Nanobody design against an archaeal SlyX family protein

Target sequence: MNQQEELMDSILNTDLEIIETVRSLQKENWNDENLKNQVTDLLKIHDETITKLRSLQSDDHGCDCGHDHS

Starting nanobody sequence: QVQLQESGGGLVQAGGSLRLSCAASGRSISDYAMGWFRKAPGKEREFVAAIRRISGIIYYADSVKGRFAFSRDNAKNTVYLQMNSLKPEDTAVYYCVAAKYLIGGGYSADDYDYWGQGTQVTVSS

Predicted complex (target, then binder):
Amino acid sequence: MNQQEELMDSILNTDLEIIETVRSLQKENWNDENLKNQVTDLLKIHDETITKLRSLQSDDHGCDCGHDHS
Amino acid sequence: QVQLQESGGGLVQAGGSLRLSCAASGRSISDYAMGWFRKAPGKEREFVAAIRRISGIIYYADSVKGRFAFSRDNAKNTVYLQMNSLKPEDTAVYYCVAAKYLIGGGYSADDYDYWGQGTQVTVSS
Repeated sequence: MNQQEELMDSILNTDLEIIETVRSLQKENWNDENLKNQVTDLLKIHDETITKLRSLQSDDHGCDCGHDHS
Repeated sequence: QVQLQESGGGLVQAGGSLRLSCAASGRSISDYAMGWFRKAPGKEREFVAAIRRISGIIYYADSVKGRFAFSRDNAKNTVYLQMNSLKPEDTAVYYCVAAKYLIGGGYSADDYDYWGQGTQVTVSS
């Protein structure tokens, strides 16, 4: 279990939930306050997870970012 | 790999209650989107309830809202389905399901990669 891999998994899953919550909100013609609050909460989780990931990467060697070349 | 084992099914009279359990092993359920599906004779597998991995929001099929309650106990690595006000139409094999990456809304059986063997629920009048 790698801390960077855990954070990447969390970001991916958070973003998938954001997408599905937004699709639900679209189905309700953007008129559901509970769904709006859910998106807001998920965005906060996303931002916090990104901040943690950036802190982890800033402690790293730098040039080896683990990016995908496809 | 996560392995899922359902329990708690049985025969119950209409209006009665049952609590299904799904014990997970091999992996922590906190790493998965978890849910319940059911299969009745002559019907396709039907979404019942699920919990989102990150937000922890629980959602239900319209046919069970207000009667069924999904819960998760991370310490016991188990999810539950409390079924109240049972109807003959709830008769089915109930399956515990999981996905590490839930691509889609979680309403389709194909959205989930891991399935338990199922537990029979029979509701008689």

The site on this SlyX family protein was helical, taking in a stretch from Asp9 to Thr21 and another from Gln38 to Ile45. In the starting design, the binder's CDR2 loop (Arg52 to Ile57) gathered around the target's Glu17, while its CDR3 loop (Lys100 to Ile103) met the target's Asp9, Leu12, Asn13 and Leu16. Residues are numbered sequentially along each chain, without an antibody numbering scheme. All structures and binding outcomes here were computed, and none was measured. Each trial was compared with the baseline, the best design up to that point.

Trial 1 put arginine in place of the binder's Ser55, and the predicted outcome was a large loss. Serine had been hydrogen bonded to the target's Glu17 through both backbone and side chain. Arginine might seem a natural partner for a glutamate, but the variant could not be placed reliably on the target. Its long, charged side chain may have been a poor fit beside the target's Leu42 and Ile45.

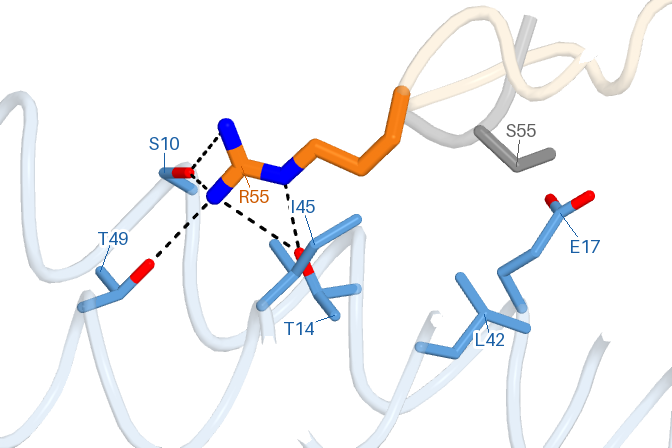
Arginine in place of Ser55 near the target's Glu17, Leu42 and Ile45, with the old side chain gray, the new one orange and target residues blue. The close-ups each come from a single predicted structure, whose polar contacts are dashed; the text follows the consensus of the predictions, so the two can differ.

With tyrosine in place of Ile54 in trial 2, the binder was predicted to hold the target far more loosely than the baseline did. Isoleucine had nestled among the target's Asn13, Thr14, Glu17 and Ile45, with its backbone hydrogen bonded to Glu17. No dependable complex emerged for tyrosine, which suggested that a large, flat ring did not suit so enclosed a spot.

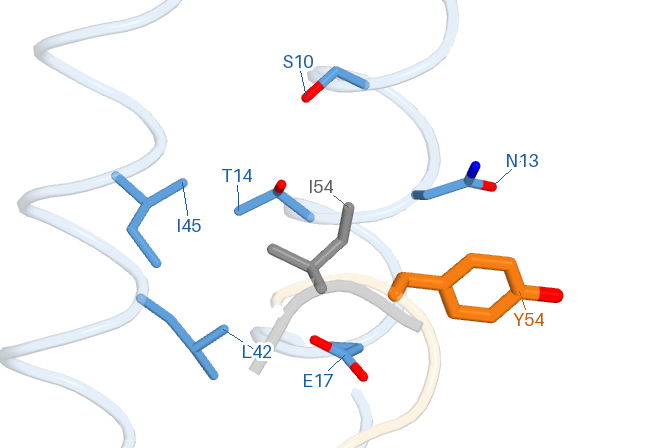
Tyrosine in place of Ile54, among the target's Asn13, Thr14, Glu17 and Ile45.

Trial 3 tested leucine in place of Ser55, and the computed verdict was beneficial. The backbone hydrogen bond to the target's Glu17 survived, and although the hydroxyl's bond was gone, leucine reached the target's Gln38, Asp41 and Leu42. The binder's Ile54 also came into contact with Leu42. Covering this partly hydrophobic surface was apparently worth more than the polar bond. The change was carried forward.

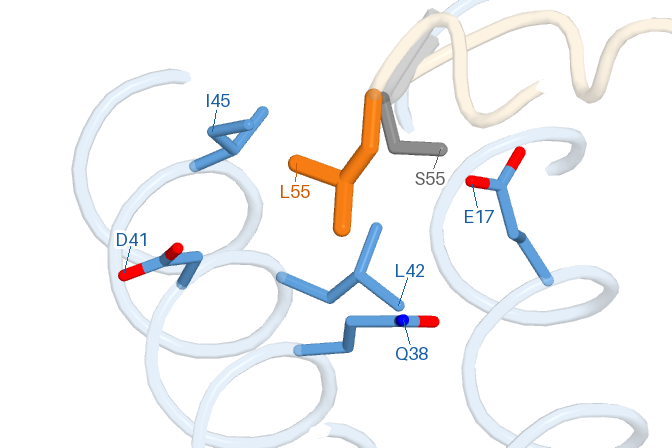
Leucine in place of Ser55, with the target's Glu17, Gln38, Asp41 and Leu42.

Trial 4 evaluated isoleucine in place of Arg53, and this binder was predicted to bind more strongly than the baseline. Both side chains rested against the target's Asn13. The isoleucine variant also had a backbone hydrogen bond to Glu17, present in the starting design but absent from the baseline. A compact, uncharged side chain may have helped the loop settle. Ile53 joined Leu55 in the baseline.

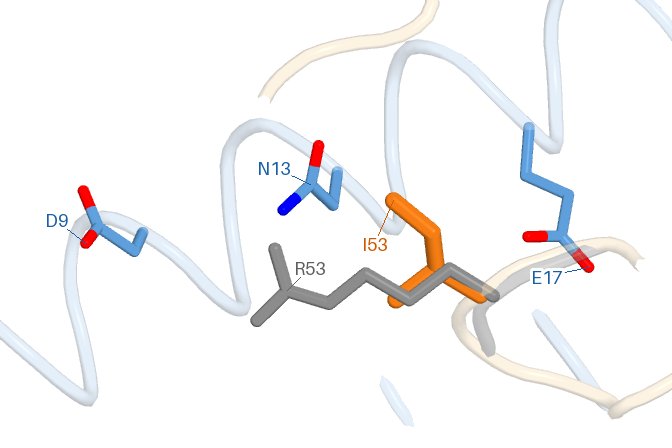
Isoleucine in place of Arg53, with the target's Asp9, Asn13 and Glu17.

In trial 5, serine in place of Asp110 made essentially no difference to predicted binding. Neither residue kept up any contact with the target. Removing a negative charge could help against so acidic a protein, but this part of CDR3 was probably too far away to matter. Asp110 stayed.

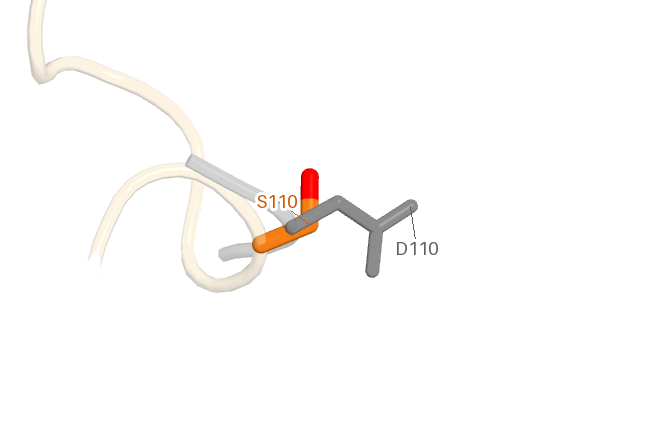
Serine in place of Asp110, with no target residue near enough to be drawn.

Trial 6 combined phenylalanine in place of Tyr101 with tyrosine in place of Ile103, and the pair strengthened the modelled interface. Phenylalanine gave up tyrosine's hydrogen bond to the target's Asp9 but still lay against Asp9, Leu12 and Asn13. Tyr103 touched the target's Leu16, as isoleucine had. A broad ring might cover that leucine better, but the contacts did not explain the gain, and neither change could be credited alone. Both were carried forward.

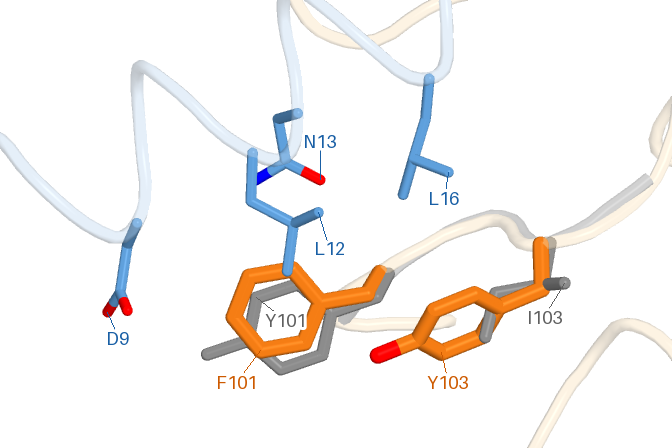
Phenylalanine in place of Tyr101 and tyrosine in place of Ile103, with the target's Asp9, Leu12, Asn13 and Leu16.

Trial 7 put tyrosine in place of Ile54 on this newer baseline, and the predicted outcome was a large loss. Isoleucine had been touching the target's Asn13, Thr14, Glu17, Leu42 and Ile45, whereas the tyrosine variant again had no trustworthy placement. The gains elsewhere had evidently not made the ring easier to accommodate.

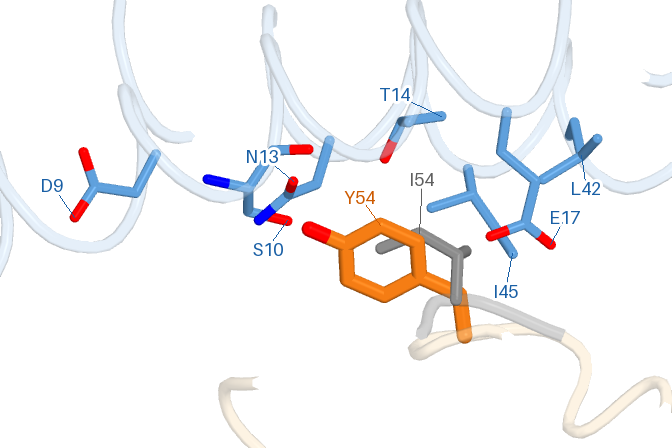
Tyrosine in place of Ile54, laid onto the earlier design's pose near the target's Asn13, Thr14, Glu17, Leu42 and Ile45.

After lysine went in place of Ile53 in trial 8, the binder was expected to hold on more loosely than the baseline. Lysine kept both the contact with the target's Asn13 and the backbone bond to Glu17, so the contacts offered no explanation. Together with the earlier arginine, it suggested that a long, positive side chain was a drawback here despite the acidic residues nearby.

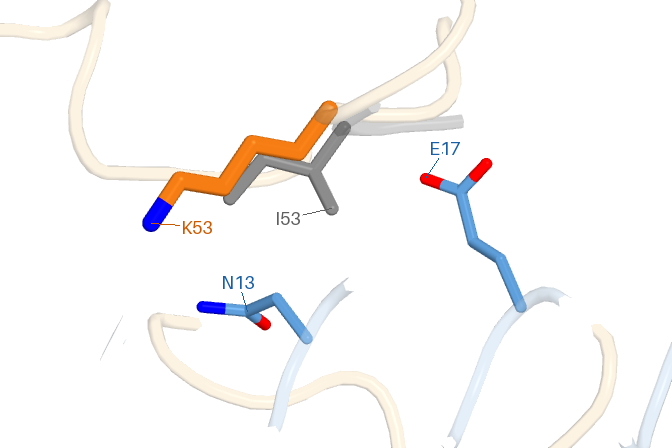
Lysine in place of Ile53, with the target's Asn13 and Glu17.

Trial 9 tested tryptophan in place of Tyr103, and the computed verdict was inconsequential. The larger ring system stayed on the target's Leu16 and extended to Leu12. There seemed to be room for more bulk here, but the extra contact brought no clear benefit, and Tyr103 was retained.

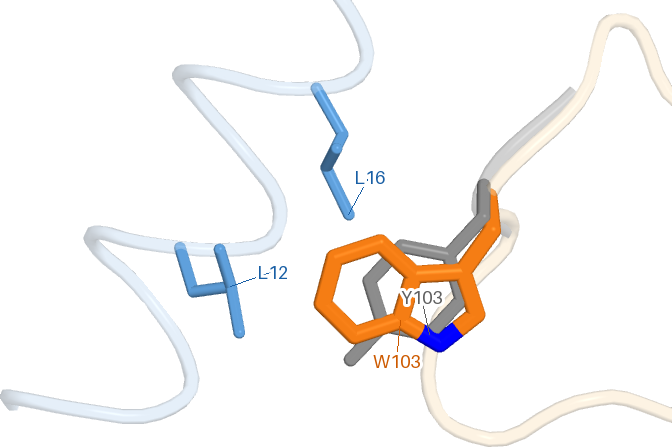
Tryptophan in place of Tyr103, with the target's Leu12 and Leu16.

Trial 10 evaluated valine in place of Leu55 together with leucine in place of Phe101. This binder was predicted to bind far more weakly than the baseline. The shorter valine kept the backbone bond to the target's Glu17 and the contact with Leu42 but no longer reached Gln38, while Leu101 kept Asp9 and Leu12 but lost Asn13. Elsewhere in CDR3, Lys100 touched the target's Met1, the backbone of Leu102 bonded to Asn13, and Tyr103 met Leu12. These additions apparently did not make up for shrinking a side chain in each loop, though this trial alone could not divide the cost.

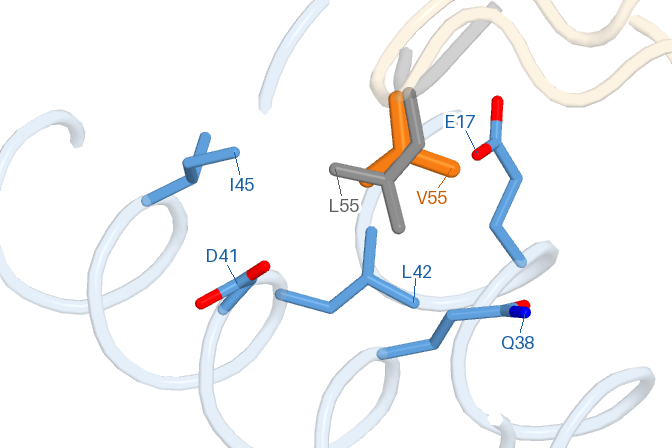
Valine in place of Leu55, with the target's Glu17, Gln38, Asp41, Leu42 and Ile45.

In trial 11, leucine in place of Phe101, on its own, made predicted binding worse. Leucine touched only the target's Asp9, where the ring had also covered Leu12 and Asn13. The same new CDR3 contacts appeared as in trial 10, and the binder's Ile53 lost its backbone bond to Glu17. A broad aromatic face seemed to suit this stretch of helix better than a branched chain. The loss was smaller than in trial 10, implying that valine at 55 had added a cost there.

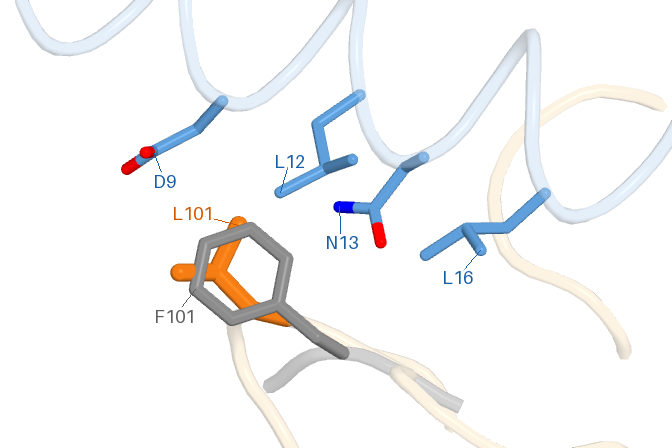
Leucine in place of Phe101, with the target's Asp9, Leu12, Asn13 and Leu16.

Trial 12 paired tyrosine in place of Leu102 with methionine in place of Tyr103, which weakened the modelled interface. At 102, both residues only grazed the target's Asn13 and Leu16. At 103, methionine did not maintain the contact that tyrosine had made with Leu16. That lost contact was a plausible cause, but neither change was tested separately.

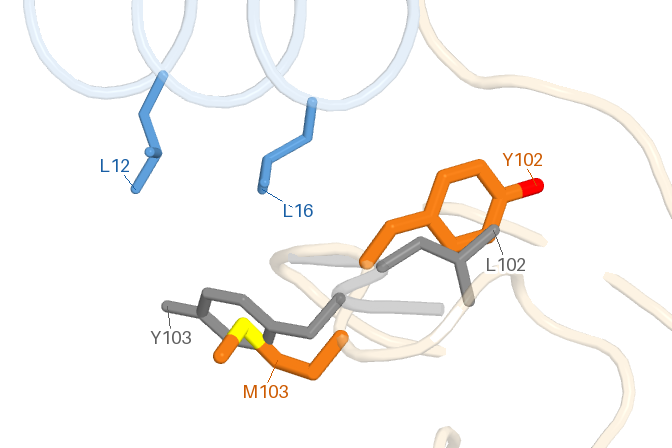
Tyrosine in place of Leu102 and methionine in place of Tyr103, with the target's Leu12 and Leu16.

Trial 13 put methionine in place of Ile53, and the predicted outcome was a wash. The contact with the target's Asn13 and the backbone bond to Glu17 both remained. Methionine is long and flexible like lysine but uncharged, so charge looked a likelier reason than length for lysine's result. Ile53 stayed.

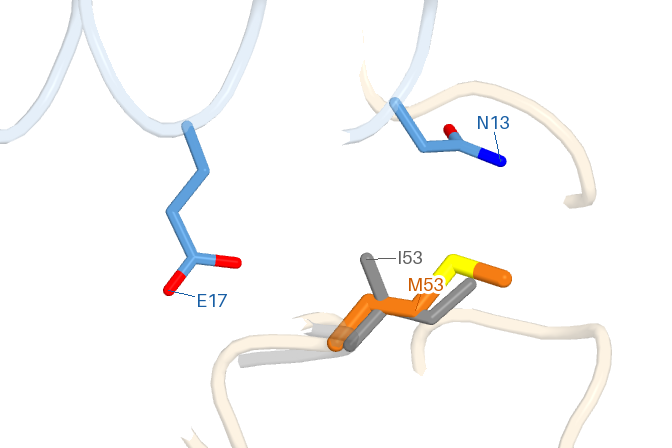
Methionine in place of Ile53, with the target's Asn13 and Glu17.

With isoleucine in place of Leu102 in trial 14, the binder was expected to hold on about as tightly as the baseline. Leucine had brushed the target's Asn13 and Leu16, isoleucine brushed only Leu16, and the binder's Lys100 picked up a contact with Asp9. A swap between similar side chains at the fringe of the interface probably had little to alter, and Leu102 was kept.

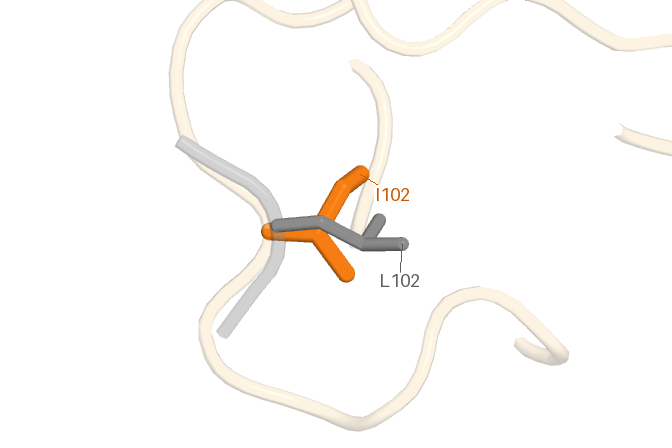
Isoleucine in place of Leu102, with no target residue near enough to be drawn.

Trial 15 tested alanine in place of Ile54, and the computed verdict was strongly detrimental. No reliable bound arrangement was found. A lone methyl group presumably left empty the space that isoleucine had filled between the target's Thr14, Leu42 and Ile45. With both a larger and a smaller residue faring so poorly, the position appeared to need a close fit.

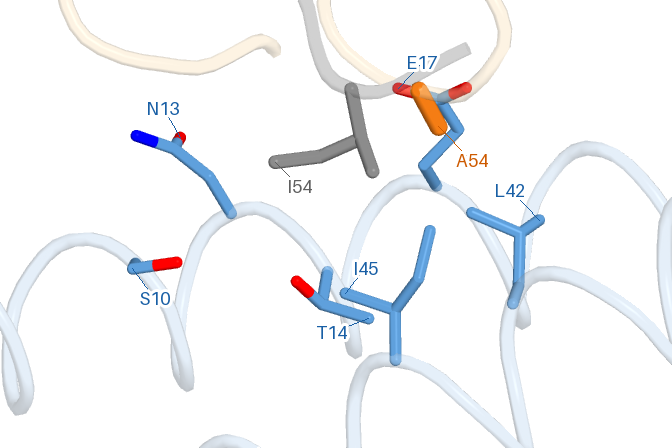
Alanine in place of Ile54, laid onto the earlier design's pose near the target's Asn13, Thr14, Glu17, Leu42 and Ile45.

Trial 16 evaluated glutamate in place of Phe101, and this binder was predicted to bind far more weakly than the baseline. The ring had covered the target's Asp9, Leu12 and Asn13, and without it the complex could not be modelled with confidence. Glutamate probably both removed the cover from Leu12 and brought a repelling charge close to Asp9.

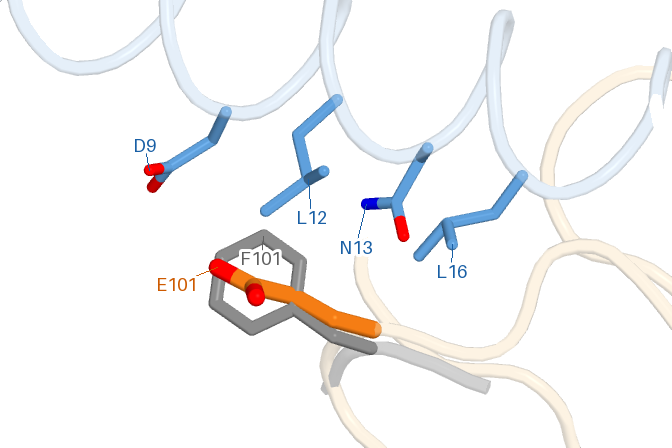
Glutamate in place of Phe101, laid onto the earlier design's pose near the target's Asp9, Leu12, Asn13 and Leu16.

In trial 17, phenylalanine in place of Ile53 made predicted binding worse. The ring still touched the target's Asn13, but the backbone bond to Glu17 was lost. Hydrophobicity alone seemed insufficient here, perhaps because a rigid ring nudged the loop out of position.

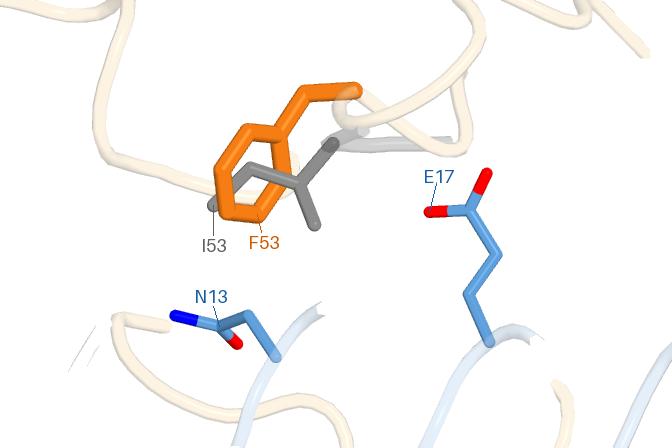
Phenylalanine in place of Ile53, with the target's Asn13 and Glu17.

The best design overall was the one from trial 6, carrying Ile53, Leu55, Phe101 and Tyr103. It was predicted to bind far better than the starting design, with a confidently modelled interface.

Final nanobody sequence: QVQLQESGGGLVQAGGSLRLSCAASGRSISDYAMGWFRKAPGKEREFVAAIRIILGIIYYADSVKGRFAFSRDNAKNTVYLQMNSLKPEDTAVYYCVAAKFLYGGGYSADDYDYWGQGTQVTVSS

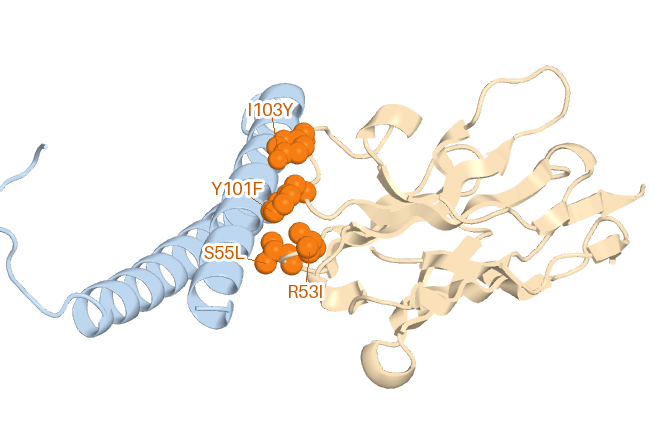
The whole final complex, with the target pale blue, the binder pale orange and the side chains that differ from the start as orange spheres.

Against this target, the predictions favored nonpolar side chains of the right shape, arranged around backbone hydrogen bonds. In CDR2, the backbones of binder positions 53, 54 and 55 all bonded to the target's Glu17. Position 54 appeared the most demanding, with isoleucine fitting against Asn13, Thr14, Glu17, Leu42 and Ile45 where tyrosine and alanine fared far worse. Position 55 did best with leucine, long enough to reach both Gln38 and Leu42, and position 53 with an uncharged, nonaromatic residue such as isoleucine or methionine.

In CDR3, the predictions favored an aromatic ring at 101 over the target's Asp9, Leu12 and Asn13, and tyrosine or tryptophan at 103 against Leu16. The binder's Lys100 formed a salt bridge with Asp9 and a backbone bond to Asn13 in the final model, but it was never varied, nor were Arg52 and Ile57, which touched Glu17 and Gln38. Conservative change at 102 and loss of the charge at 110 mattered little. The predictions argued against positive charge at 53 or 55, a ring at 53 or 54, a small residue at 54, and leucine or especially glutamate at 101.